# Designing an antibody Fv against a bacterial ferredoxin

The target is a bacterial ferredoxin: MANAEVMRGDDAIRECIDHCMACHRVCLETLADCLEWGGRPAEPGHLRLLMDCADICDTSARFMLRGSDLHSRTCFACAEVCAACATACEETGGEGPMKACADACRRCEESCRGMSGGVMPQPLNPEAAQRFADLPA

The starting Fv, with each chain numbered sequentially: VH: QVQLQQSGSELVRPGASVKLSCKASGYTFTDYTMHWVKQRPGQGLEWIGTIIPILDITYYDEKFKNKATLTVDTSSSTAFMQLSSLTSEDSAVYFCTRYSYSADSEDAGGYWGQGTLVTVSA VL: QAVVTQESALTTSPGETVTLTCRSSTGAVDEFHYPNWVQEKPDHFFTGLIGDTNNRYPGVPARFSGSLIGHKAALTITGAQTEDESVYFCALTYKQITVFGGGTKLTVL

Co-folded model of the target and the binder:
Amino acid sequence: MANAEVMRGDDAIRECIDHCMACHRVCLETLADCLEWGGRPAEPGHLRLLMDCADICDTSARFMLRGSDLHSRTCFACAEVCAACATACEETGGEGPMKACADACRRCEESCRGMSGGVMPQPLNPEAAQRFADLPA
Amino acid sequence: QVQLQQSGSELVRPGASVKLSCKASGYTFTDYTMHWVKQRPGQGLEWIGTIIPILDITYYDEKFKNKATLTVDTSSSTAFMQLSSLTSEDSAVYFCTRYSYSADSEDAGGYWGQGTLVTVSA
Amino acid sequence: QAVVTQESALTTSPGETVTLTCRSSTGAVDEFHYPNWVQEKPDHFFTGLIGDTNNRYPGVPARFSGSLIGHKAALTITGAQTEDESVYFCALTYKQITVFGGGTKLTVL
């Protein structure tokens, strides 16, 4: 029985939203820490990944929260960016905050892959995508 | 190939300003910080400051924070350093340098420009 | 502000092992100082050797190695060669401020 039609998220989508919001926060906190520390953690390529990860996690969470049927596309992108960010945090090395960031990114990656179906979405315009892929390198 | 090409030598008057350039090629400009370094004849290296291109954030040695201003133009992959209120103590060779902390990336390395001679003549 | 100190000069012979050191006036040099080593050849030709403590750049000869020894950063040349005669600078970076050492002039006789 129970009223199941009031569904702004089953347990899986709600958990994914929570992971995205946590990863967003941790990536921004880690960005600030990296800027304070300087050196290897503050390499701009690493900083950019932290910024990109924070942005896509926030965007994914917003799509899921408002029930957008396009959330699978943002979740796919989020999973890919979280994977790259987690790898960068792991390679920068680390204990404490850097490890915590990598772990948050890995959990978000896993949840977002579940929400996206784990495969690259089909292009909305296949002919345009093919023309772009045919451009010289 | 990572290259840093610096602007040509400058002969300037005391009290003037000069803007030096450092054009980067062979890597993604925004992936690395750019540093500026001073070397006077027969002397060691003095770090002036650094700029983080993606955030346009700068850090300066205290000695230079009222002397040097670092900027970038990411669309042209060029870093700039302006030196103001020049004195004879500013006569030196100035280098831009971009180095990585990792050795594993495909553009890893410690790369230096060829240097720009600035001469402040009385 | 930190002062970074290196030996002003060292002399070695071909085939010998030599170690250059890099010390900070503010305390022990550790992994949060990101020691960086640079070689100066004649005519202001600078080449990076080590990017962070022991991360030898591609193309740098394997006889160059970096480490932390006690409270200092160290650059070791195992089996020095005559072409290694140069000035070597270390740079330490702490909380986004970089300081170069005075440089070590290495003579290989």

Every structure and binding outcome here is a computed prediction, and nothing has been measured.

## Heavy CDR-H2 and CDR-H3

Heavy I54, in CDR-H2, rests against the target's helical residues P44, L47 and R48. Is I54K worth pursuing for binding?

No, it is predicted to bind far worse than the template, the best design so far. Lysine finds no stable contact, and the hydrogen bonds from heavy T30 and D31 to target R48 and G45 disappear. A positive charge probably suits neither this largely nonpolar patch nor the nearby arginine.

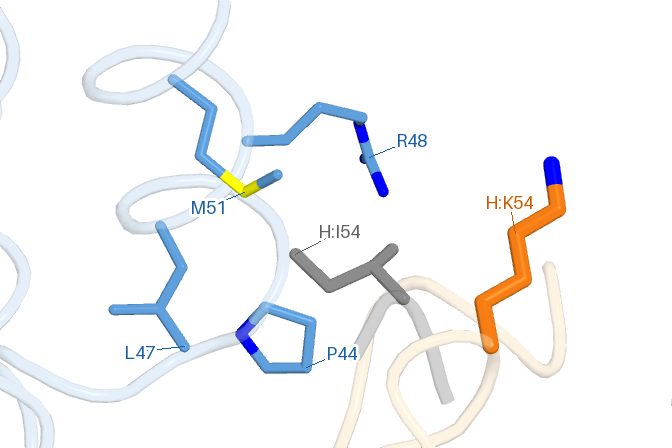
Heavy I54K beside target P44, L47, R48 and M51, with the old side chain in gray, the new one in orange and target residues in blue. The close-ups each come from a single predicted structure, whose polar contacts are dashed; the description keeps to bonds found in a majority of the models.

Heavy S102, in CDR-H3, only grazes R40 and E43 in a target loop. Might S102I be expected to bind more poorly?

No, binding should be similar, and the template stands. Isoleucine packs against both residues and heavy S100 gains a hydrogen bond to E43, while heavy D31 loses its backbone bond to target G45. Nonpolar bulk against charged residues may offer little.

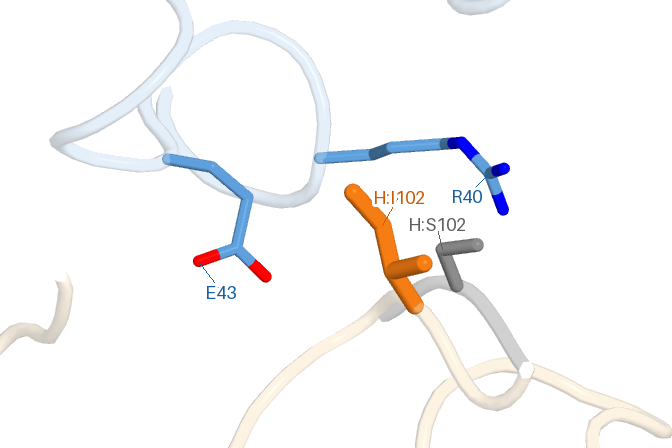
Heavy S102I beside target R40 and E43.

Heavy Y101 lies against target G39, R40 and E43, and its backbone hydrogen-bonds to E43. What does Y101H do to binding?

It leaves predicted binding about the same and is not kept. Histidine preserves all those contacts, suggesting that a smaller flat ring can do the job. Elsewhere, heavy D31 loses its bond to target G45, and heavy I52 leaves target P44.

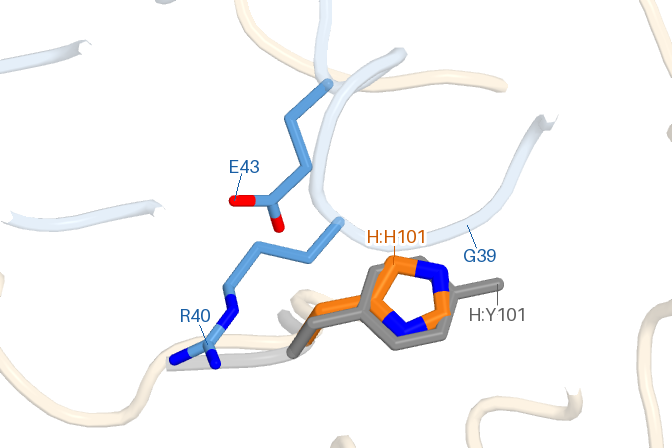
Heavy Y101H beside target G39, R40 and E43.

Heavy Y59, in CDR-H2, just brushes target L35. Is Y59F worth pursuing?

Not for binding, which is predicted to stay about level. Phenylalanine brushes L35 in the same way, so the hydroxyl seems to contribute little in this template. Heavy D31 again loses its bond to target G45.

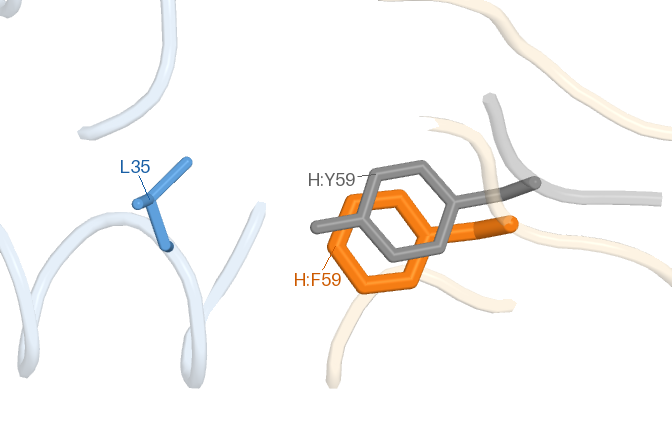
Heavy Y59F beside target L35.

## Heavy CDR-H1

Heavy T30 hydrogen-bonds to target R48 through both backbone and side chain. Might T30D be expected to weaken binding?

No, similar binding is expected, so T30 stays. Aspartate keeps only the backbone bond and forms no salt bridge, and the bond from heavy D31 to target G45 drops out. The side-chain bond at position 30 appears dispensable.

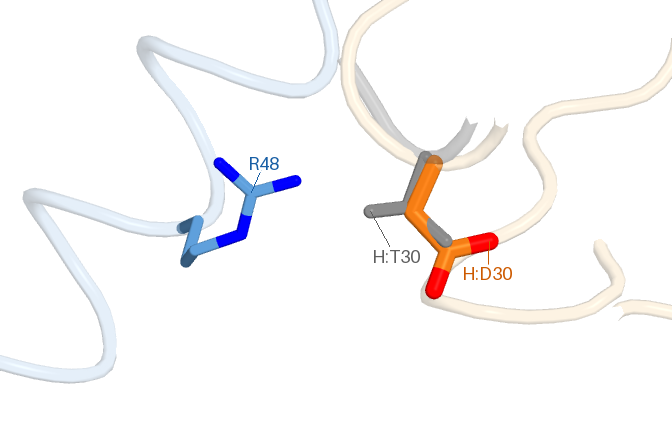
Heavy T30D beside target R48.

Heavy D31 makes a salt bridge with target R48 and a backbone-to-backbone hydrogen bond with G45. How does D31E affect binding?

Predicted binding hardly moves, and the substitution is set aside. Glutamate holds the salt bridge but loses the G45 bond. The charge probably matters more than the exact length of the side chain.

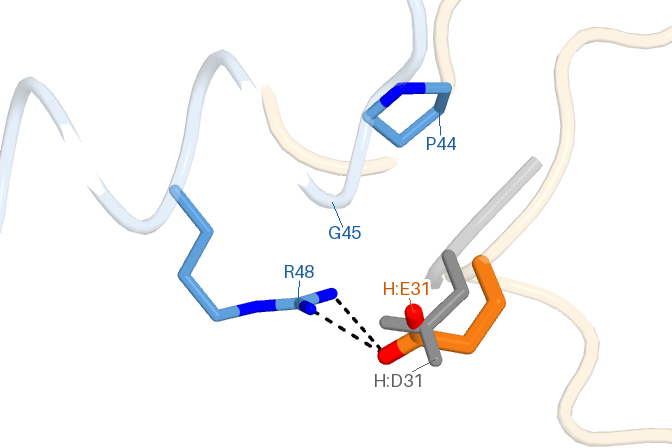
Heavy D31E beside target P44, G45 and R48.

Is heavy T30S, which trims a methyl group from the threonine bonded to target R48, worth pursuing?

Not for binding, where no real change is predicted. Serine reproduces both hydrogen bonds, so the methyl seems unnecessary. The template is still the starting design.

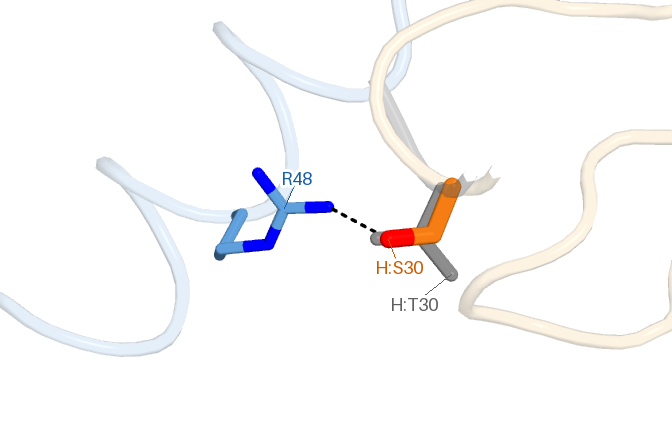
Heavy T30S beside target R48.

Heavy T33 sits against target P44. Might T33N be expected to bind more poorly?

No, it should bind better, and it becomes the template. Asparagine stays against P44 and adds a hydrogen bond to the backbone of target A42. Further off, heavy Y59 now bonds to the backbone of target L35, and light Q96 makes a backbone-to-backbone bond with target W37.

Three contacts go: the heavy T30 side-chain bond to R48, the heavy D31 bond to G45, and the packing of heavy I52 on P44. The amide probably helps by reaching exposed loop backbone, though the more distant new bonds may share in the gain.

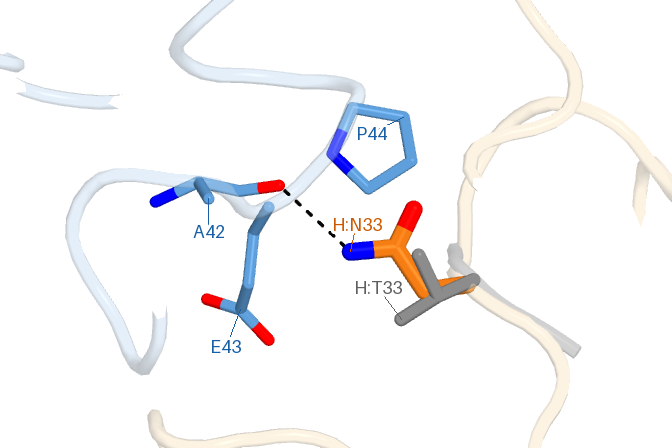
Heavy T33N beside target A42, E43 and P44.

In this template, heavy D31 retains its salt bridge to target R48. What does D31F do to binding?

It impairs predicted binding and is dropped. Phenylalanine packs against R48 but cannot pair with its charge. Since glutamate was tolerated earlier, the position appears to favor an acid.

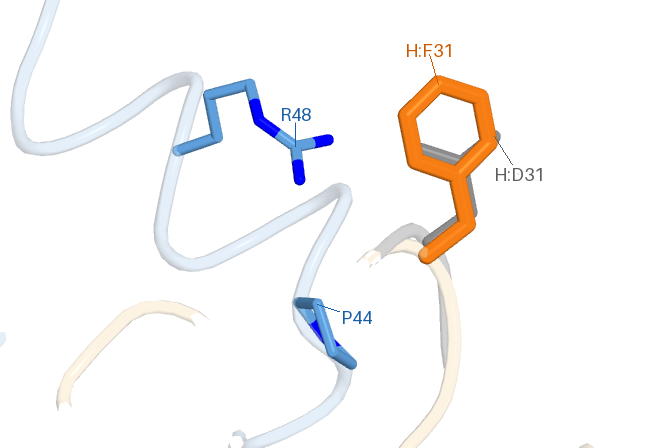
Heavy D31F beside target P44 and R48.

## The heavy loops facing target P44 and R40

Heavy P53, in CDR-H2, makes only glancing contact with target P44. Is P53L worth pursuing?

No, it is predicted to bind worse. Leucine has no lasting contact with the target, and neighboring heavy I52 loses its packing against target L47. Proline may matter by holding the loop in a shape that presents its hydrophobic neighbors.

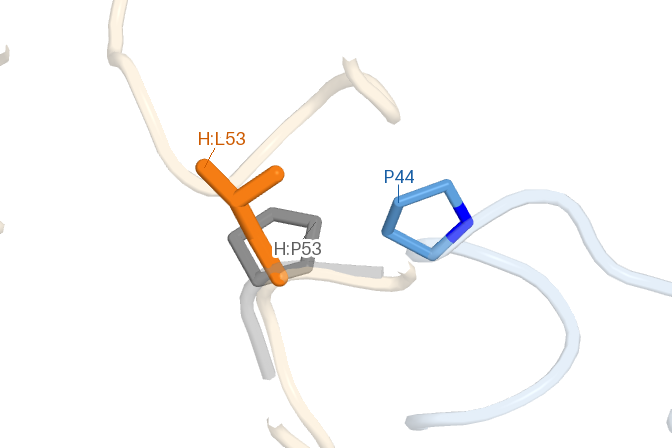
Heavy P53L beside target P44.

Heavy D104, in CDR-H3, has no consistent contact with the target. Might D104Y be expected to bind more poorly?

No, binding should be much the same, and the template is unchanged. Tyrosine only skims target R40 and E91, probably too lightly to matter.

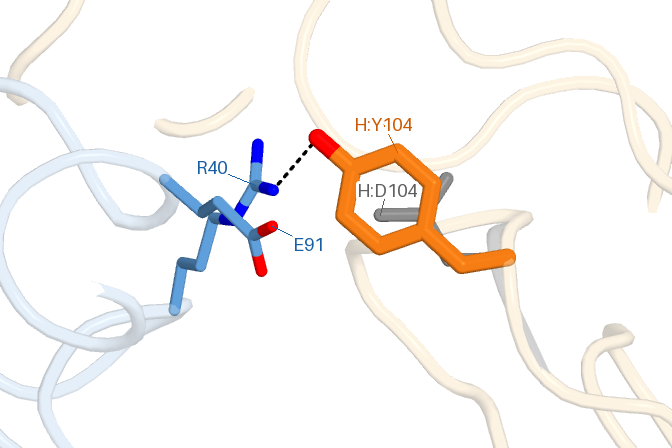
Heavy D104Y beside target R40 and E91.

Heavy I54 now touches target M51 as well as P44, L47 and R48. What does I54F do to binding?

It enhances predicted binding, making heavy T33N/I54F the template. Phenylalanine contacts the same four residues, while heavy L55 gives up its contact with target L35. With no new partners, the likely explanation is that a broad ring covers this helical patch more fully. That preference for nonpolar surface also fits the poor result with lysine.

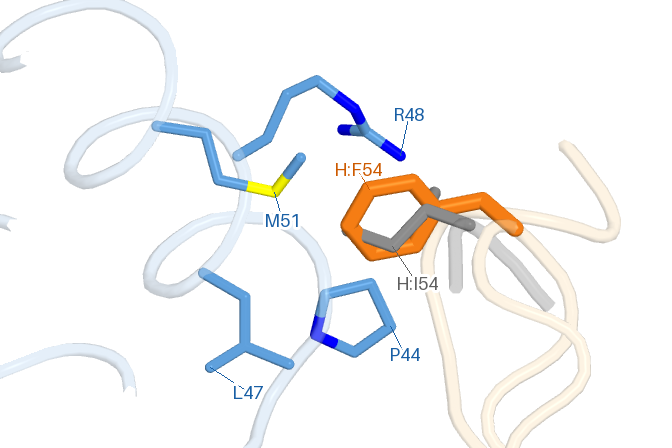
Heavy I54F beside target P44, L47, R48 and M51.

## Around target L35 and W37

Light Y94, in CDR-L3, lies at the fringe of target W37. Is Y94H worth pursuing?

Not for binding, which is predicted to be similar, so tyrosine remains. Histidine touches W37 just as faintly, suggesting that neither ring contributes much directly.

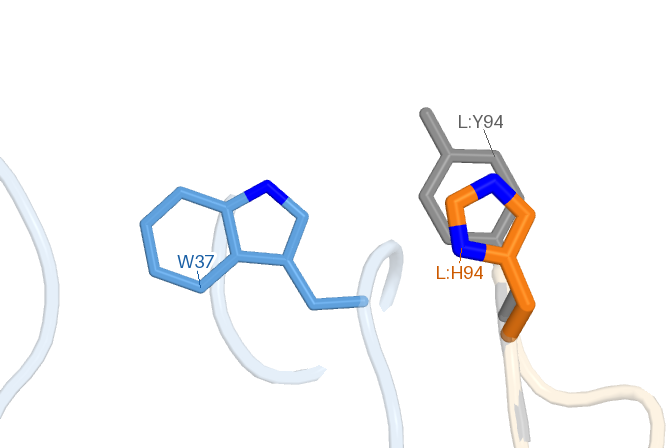
Light Y94H beside target W37.

Heavy Y59 has been hydrogen-bonded to the backbone of target L35 since the T33N round. Might Y59L be expected to bind more poorly?

Yes, poorer binding is expected, and Y59 is retained. Leucine falls out of steady contact, and light Q96 no longer packs against target G38. Phenylalanine was tolerated here, but before that hydrogen bond appeared, so the cost could reflect losing the hydroxyl, the ring or both.

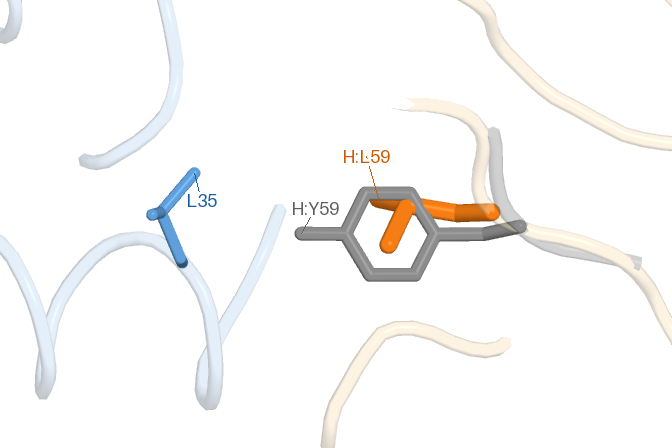
Heavy Y59L beside target L35.

## Heavy CDR-H3 beside target E43

Heavy Y101 still spans target G39, R40 and E43, with its backbone bonded to E43. How does Y101T affect binding?

It weakens predicted binding and is not carried forward. Threonine touches R40 and E43 but loses both the G39 contact and the hydrogen bond. Histidine kept these, so a flat ring probably seats this residue against the loop better than a short, branched side chain does.

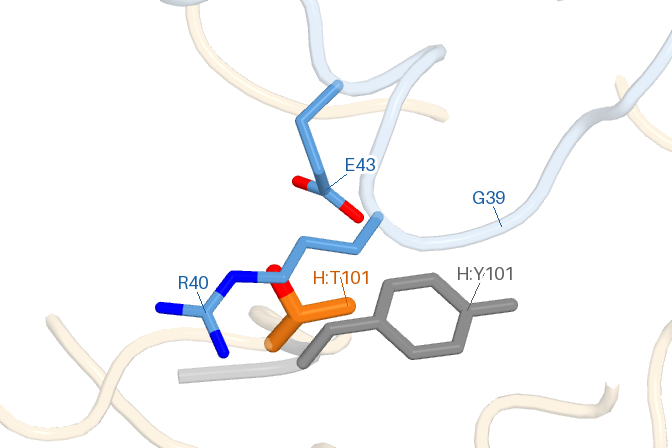
Heavy Y101T beside target G39, R40 and E43.

Heavy S100 makes only slight contact with target E43. Is S100D worth pursuing?

Not for binding, which is computed to be about the same. Aspartate brings a negative charge close to E43, and the contacts do not explain why this carries no clear penalty.

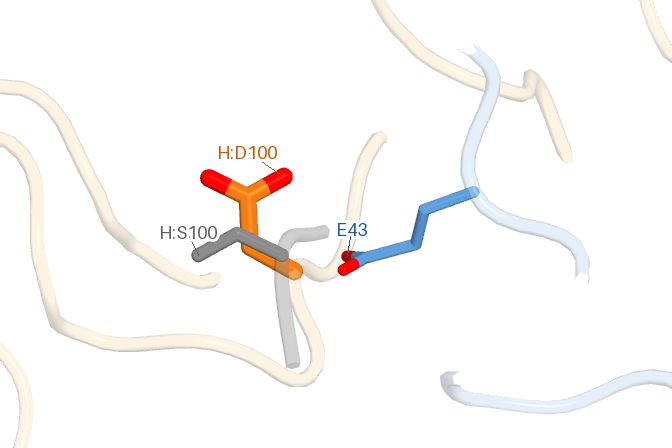
Heavy S100D beside target E43.

## What this target wants from a binder

The best design overall is heavy T33N/I54F, predicted to bind far better than the start and with a confidently modelled interface: VH: QVQLQQSGSELVRPGASVKLSCKASGYTFTDYNMHWVKQRPGQGLEWIGTIIPFLDITYYDEKFKNKATLTVDTSSSTAFMQLSSLTSEDSAVYFCTRYSYSADSEDAGGYWGQGTLVTVSA VL: QAVVTQESALTTSPGETVTLTCRSSTGAVDEFHYPNWVQEKPDHFFTGLIGDTNNRYPGVPARFSGSLIGHKAALTITGAQTEDESVYFCALTYKQITVFGGGTKLTVL

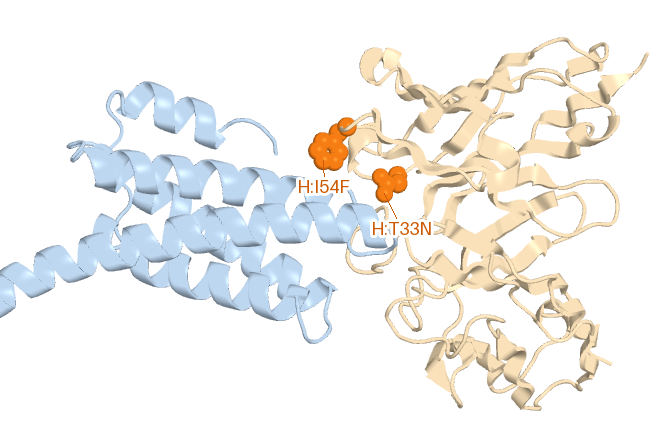
The final complex, with the target in pale blue, the binder in pale orange and the side chains that differ from the start as orange spheres.

On the target's helical patch of P44, L47, R48 and M51, the predictions favor a large nonpolar ring at heavy 54, proline at heavy 53 and an acid at heavy 31 to pair with R48. Along the G38 to E43 loop, they favor asparagine at heavy 33 to reach the A42 backbone, and tyrosine or histidine at heavy 101. Tyrosine at heavy 59 supplies a bond to the target's L35 backbone.

Other modelled contacts were never varied. Heavy I52, L55 and I57 add hydrophobic packing, light Y34 lies against the target loop, light D52 pairs with target R40, and light K95 and Q96 bond to the target backbone around L35 and W37.

The predictions argue against lysine at heavy 54, removing the acid at heavy 31, leucine at heavy 53 or 59, and threonine at heavy 101. The substitutions tried at heavy 30, 100, 102 and 104 and at light 94 make little predicted difference.